Engineer: What is the starting design, and how does it sit? The target is a lipocalin-like domain-containing protein from Chitinophagaceae.

Target sequence: MKRTASLRYSLIGLTAMTLVFSCTKDKDDLKKPADRILGVWNIVKETEVTYNKTTGAYKDSSSVDIPQGLFTIDFRSNGNVYTRISENGQIALDTFRYELENESLLLIDGDEYIINKFTNDHLITTDYYDDNTSNVKHTLEFKK

Starting minibinder: ERVTLSNFKEMRRLARQPPLSVRQLSPHLVEVEAEYEGRRYRYLAIRDPATGRRLSIASRAREI

Analyst: The binder's helix lays Phe8 against target Phe96 and Ile108, and points Arg12, Arg13 and Arg16 at acidic residues around target Tyr129. Its strands and loops cover target Ile66, Leu70, Phe71 and Ile85 and hydrogen-bond to Glu87. Every structure and outcome here is computed, not measured.

Engineer: What about tryptophan in place of Ile46, in the third strand, with histidine in place of loop residue Ser59?

Analyst: Predicted affinity falls. Ile46 rests on target Ile66, Leu70 and Phe71, whereas tryptophan keeps only Ile66 and adds Pro67, perhaps being too bulky for the patch. His59 meets target Ala92. The starting design remains the template, the best so far.

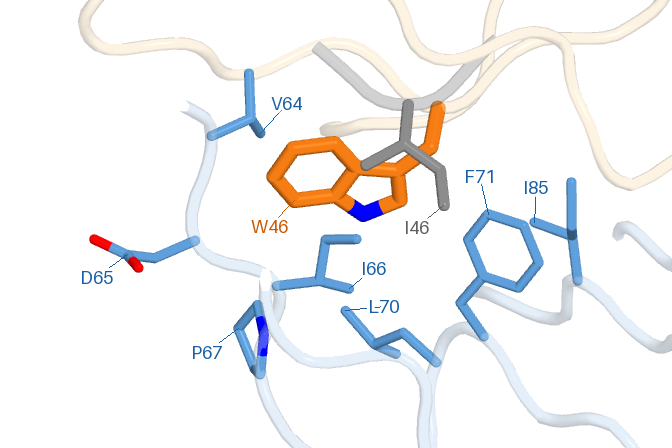
Tryptophan in place of Ile46 near target Ile66, Leu70 and Phe71, with the old side chain gray, the new one orange and target residues blue. Dashes in these pictures mark polar contacts in a single prediction; the text follows the consensus of the predictions, so the two can differ.

Engineer: And arginine in place of Lys9 and asparagine in place of Arg16, on the helix, with aspartate in place of loop residue Pro27?

Analyst: That is a predicted gain, and all three enter the template. The contacts hardly explain it: Arg9 keeps only a backbone hydrogen bond to target Asp111, and Asn16 gives up salt bridges to target Glu48 and Asp131. Asp27 adds a backbone hydrogen bond to target Glu87, despite their like charges.

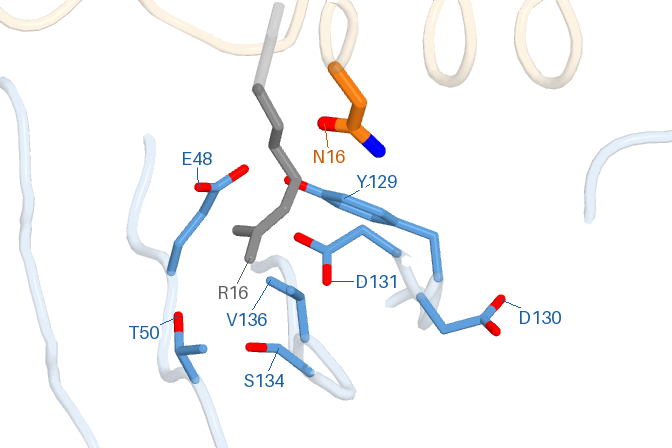
Asparagine in place of Arg16, near target Glu48, Tyr129 and Asp131.

Engineer: Suppose we take tyrosine in place of helix residue Phe8, lysine in place of Arg9 and serine in place of Asp27?

Analyst: The trial is predicted to be harmful. Tyr8 loses target Phe96 and Ile108, possibly because its hydroxyl suits that greasy spot poorly. Lys9 drops the bond to target Asp111, while Ser27 still hydrogen-bonds to target Glu87.

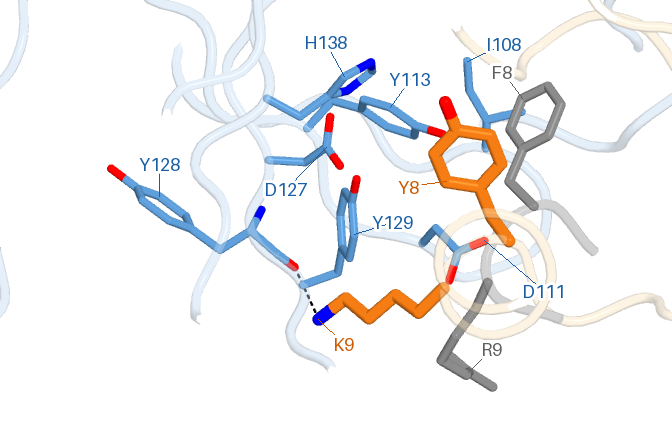
Tyrosine in place of Phe8 and lysine in place of Arg9, near target Ile108, Asp111 and Tyr113.

Engineer: What of arginine in place of Asn16, with serine in place of loop residue Leu55?

Analyst: Predicted affinity rises, and both swaps carry forward. Arg16 recovers its salt bridges to target Glu48 and Asp131 and lies against Tyr129, plausibly outweighing Ser55 retaining only target Val64 among leucine's partners. Neither swap is tested alone, though.

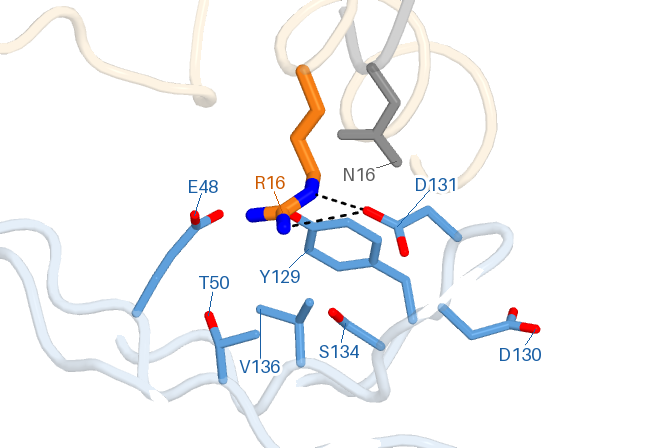
Arginine in place of Asn16, near target Glu48, Tyr129 and Asp131.

Engineer: How about two loop swaps, glutamine in place of Ser6 and aspartate in place of Ser55?

Analyst: A large predicted loss follows. Position 6 only grazes target Asp109 either way, but Asp55 leaves target Val64 and finds no lasting partner. Repulsion from target Glu46 may contribute.

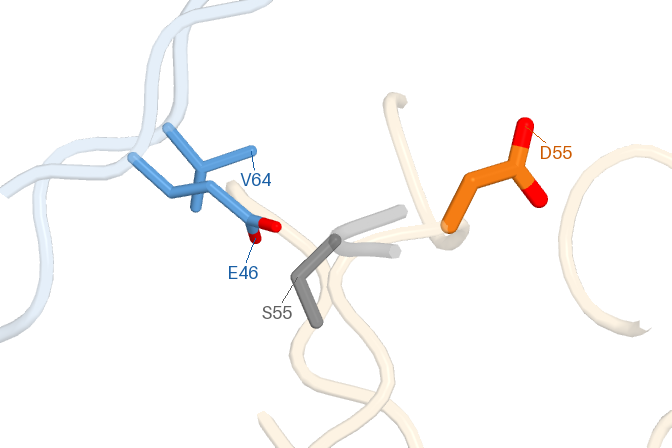
Aspartate in place of Ser55, near target Glu46 and Val64.

Engineer: And methionine in place of Phe8, with leucine in place of loop residue Ser56?

Analyst: Predicted affinity drops. Met8 loses the ring's packing against target Asp111 and Tyr113. Leu56 settles against target Glu46 and Phe71, but cannot make serine's side-chain hydrogen bond to Glu48.

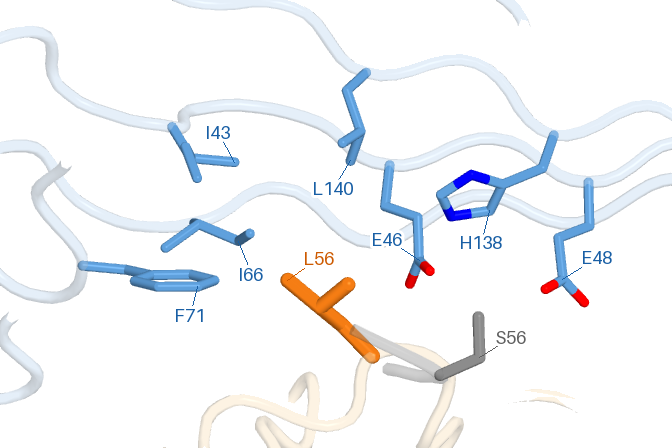
Leucine in place of Ser56, near target Glu46, Glu48 and Phe71.

Engineer: In the third strand, what about valine in place of Ile46 and alanine in place of Asp48?

Analyst: The pair is predicted to be harmless, with no clear gain, so the template stays. Shorter Val46 keeps target Ile66 but not Leu70 or Phe71, while Ala48 removes a negative charge beside target Asp65. The effects may cancel, or both may be small.

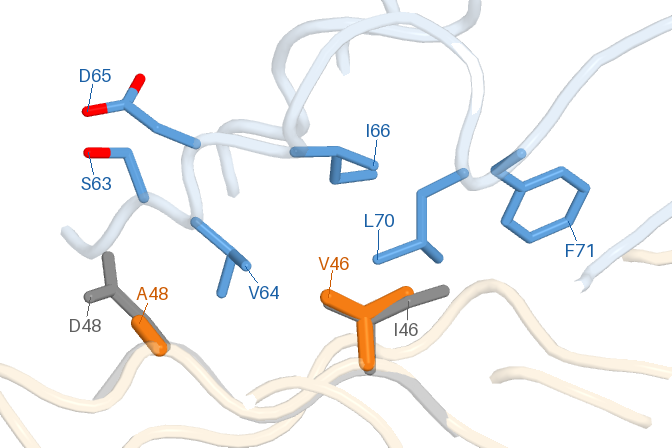
Valine in place of Ile46 and alanine in place of Asp48, near target Asp65, Ile66 and Phe71.

Engineer: What happens with aspartate in place of loop residue Asn7, and phenylalanine in place of Leu29 in the second strand?

Analyst: It comes out as a predicted loss. Asp7 brings a like charge close to target Asp111. Phe29 keeps target Ile85 but trades Ser86 and Glu87 for Gln90, Ile91 and Ala92. Either the repulsion or the repacking could be responsible.

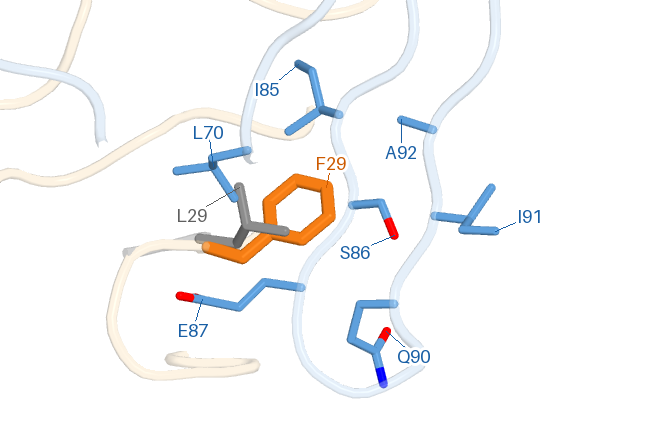
Phenylalanine in place of Leu29, near target Ile85, Glu87 and Ile91.

Engineer: And within one loop, methionine in place of Arg53 and arginine in place of Ser55?

Analyst: Predicted affinity falls steeply. The old residues touch target Ser62 and Val64, and neither replacement holds a contact. Binder Ser56 and Ile57 also lose their backbone hydrogen bonds to target Glu46, suggesting that the loop is displaced. Both charges at 55 now feature in large losses.

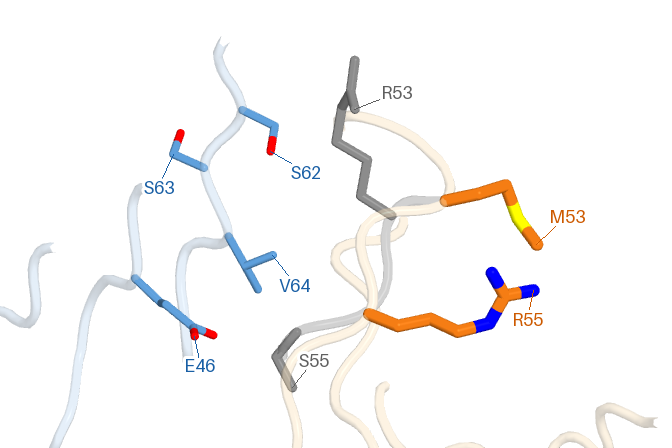
Arginine in place of Ser55 and methionine in place of Arg53, near target Glu46, Ser62 and Val64.

Engineer: How does methionine in place of helix residue Arg13 fare, with alanine in place of Ser59?

Analyst: Those swaps are predicted to be harmful. Met13 leans on target Tyr129 and Asp131, but cannot replace arginine's salt bridge and hydrogen bond to Asp130. Ala59 makes little contact, while neighbouring binder Arg60 loses its links to target Asp94, Phe96 and Asp109.

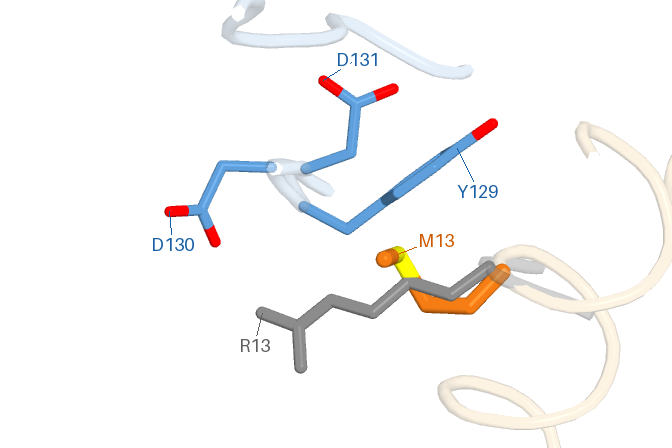
Methionine in place of Arg13, near target Tyr129, Asp130 and Asp131.

Engineer: What about histidine in place of Ser6 and leucine in place of Ser59?

Analyst: Predicted affinity declines. His6 stays peripheral. Leu59 reaches target Ile85, but binder Ile57 loses its backbone bond to target Glu46 and its contact with Leu140. The added hydrophobic contact may come at the loop's expense.

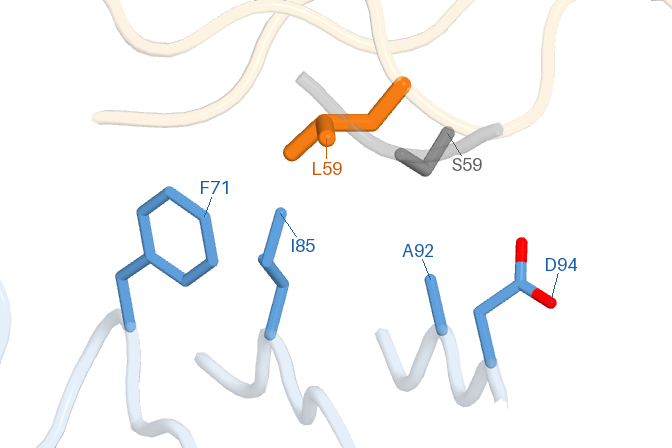
Leucine in place of Ser59, near target Phe71, Ile85 and Ala92.

Engineer: Consider asparagine in place of Asp48, leucine in place of Ser56 and glutamate in place of loop residue Arg62.

Analyst: The predicted loss is large. Asn48 removes a repulsion and touches target Val64, but Leu56 again forfeits the bond to target Glu48. Glu62 makes no stable contact where arginine brushes target Asp94, and binder Arg60 loses target Phe96 and Asp109.

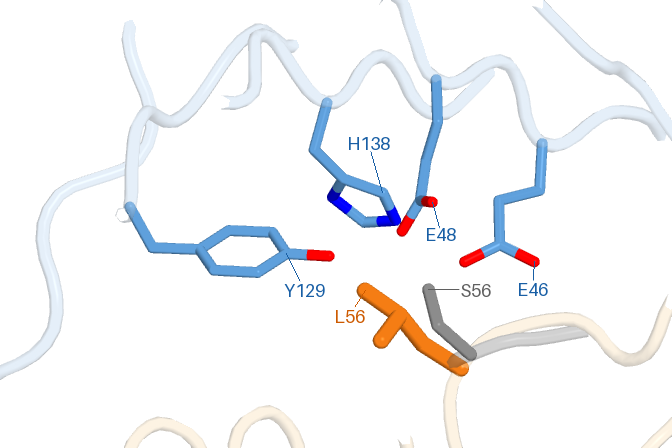
Leucine in place of Ser56, near target Glu46, Glu48 and His138.

Engineer: And glutamate in place of loop residue Arg54, with leucine in place of Arg62?

Analyst: Predicted affinity goes down, although neither arginine has much direct contact to lose. Binder Arg60 does drop its salt bridge to target Asp109. Removing positive charge opposite such an acidic target may also matter.

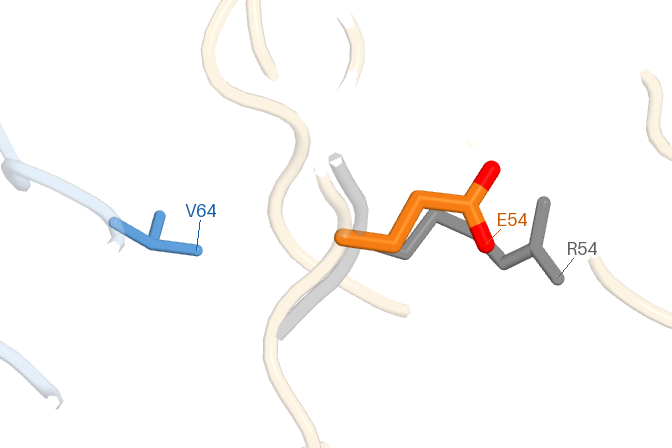
Glutamate in place of Arg54, near target Val64.

Engineer: What of alanine in place of Arg9, phenylalanine in place of Arg53 and tyrosine in place of Ser56?

Analyst: Together they are predicted to be very harmful. Ala9 no longer reaches target Tyr129, though Phe53 adds target Val64 to its contact with Ser62. Tyr56 loses serine's bonds to target Glu46 and Glu48, and binder Ile57 loses its backbone bond too, as if the ring disturbs the loop.

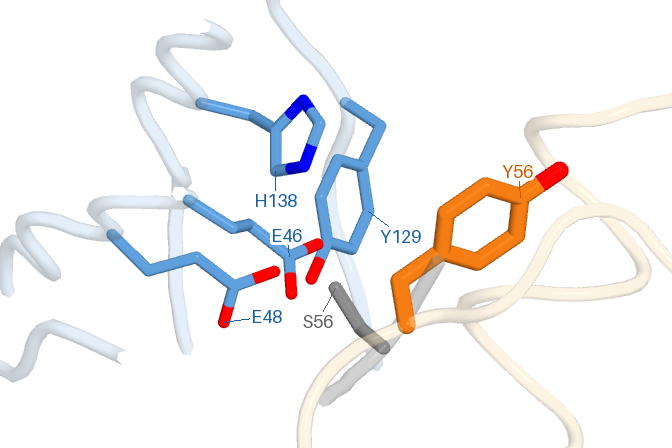
Tyrosine in place of Ser56, near target Glu46, Glu48 and His138.

Engineer: And valine in place of Arg16, again with tyrosine in place of Ser56?

Analyst: Predicted affinity falls sharply. Val16 gives up both salt bridges and the contact with target Tyr129. Tyr56 hydrogen-bonds to target His138, yet the backbone bonds from 56 and 57 to target Glu46 vanish again. Neither swapped position now engages target Glu48.

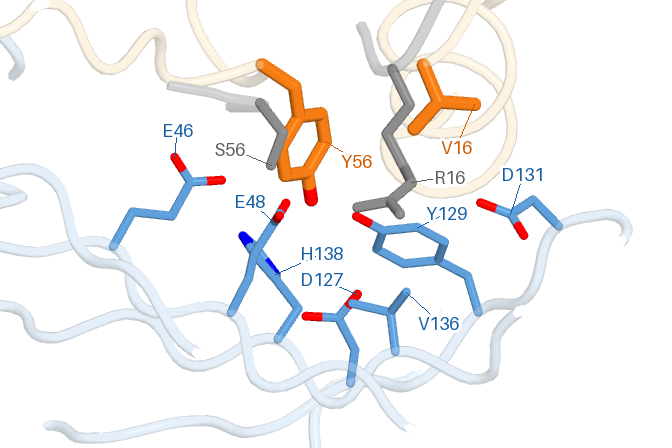
Tyrosine in place of Ser56 and valine in place of Arg16, near target Glu46, Glu48, Asp131 and His138.

Engineer: How about leucine in place of Arg54 and leucine in place of Ser59?

Analyst: That gives a predicted loss. Position 54 still only skims target Val64. Leu59 meets target Phe71 and Thr83, but binder Arg60 loses its bonds to target Asp94 and Asp109. Every replacement at 59 comes in a losing pair, so serine may help shape this loop.

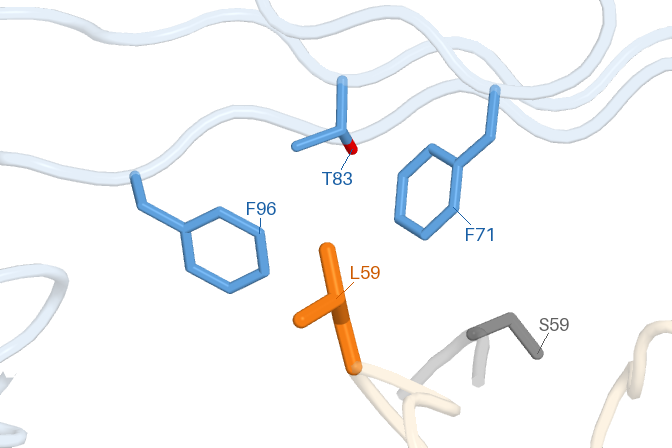
Leucine in place of Ser59, near target Phe71, Thr83 and Phe96, with the old binder laid onto the new pose.

Engineer: What about leucine in place of Phe8 and arginine in place of Ser56?

Analyst: The trial is predicted to be helpful, and both swaps join the template. Leu8 nestles against target Phe96, Ile108 and Asp109, where the template's phenylalanine leans toward Asp111 and Tyr113. Arg56 keeps the backbone bond to target Glu46 and forms a salt bridge with Glu48, which leucine and tyrosine cannot. Either or both may supply the gain.

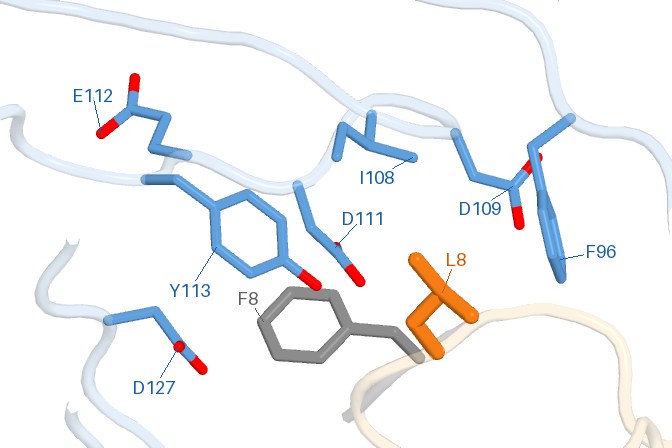
Leucine in place of Phe8, near target Phe96, Ile108 and Asp109.

Engineer: Which design is best overall?

Analyst: That one, which differs from the start by Leu8, Arg9, Asp27, Ser55 and Arg56. Its predicted affinity is far higher, and its interface is modelled with confidence.

Final minibinder: ERVTLSNLREMRRLARQPPLSVRQLSDHLVEVEAEYEGRRYRYLAIRDPATGRRSRIASRAREI

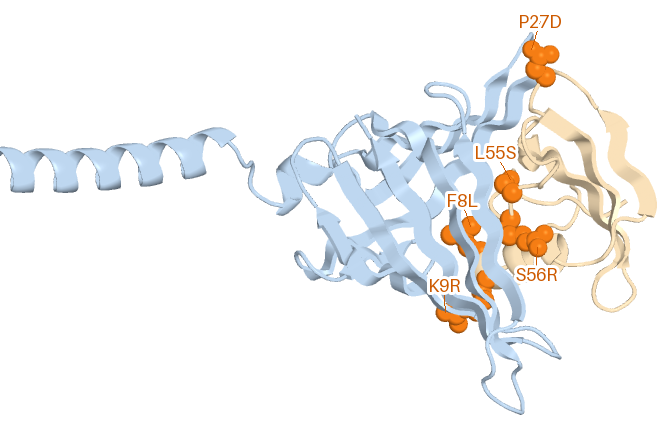
The whole final complex, with the target pale blue, the binder pale orange and side chains that differ from the start as orange spheres.

Engineer: So what does this target want from a binder?

Analyst: The predictions favor positive charge facing its acidic residues. Binder arginines at 9, 12, 13 and 16 pair with target Asp111, Asp127, Asp130, Glu48 and Asp131, while Arg56 also meets Glu48 and Arg60 meets Asp94. They favor aliphatic side chains on the hydrophobic patches: binder Leu8 on target Phe96 and Ile108, Leu29 on Ile85, and Ile46 and Ile57 around Phe71. Hydrogen bonds complete the interface, from binder residues 26 to 28 to target Glu87, and from the backbone of 56 and 57 to target Glu46.

Since the swaps come in groups, the cautions are inferences. The predictions favor keeping serine at 55 and 59, and avoiding larger rings at 8, 29 and 46, leucine or tyrosine at 56, a charge at 55, an acid at 7, and hydrophobic replacements for the helix arginines.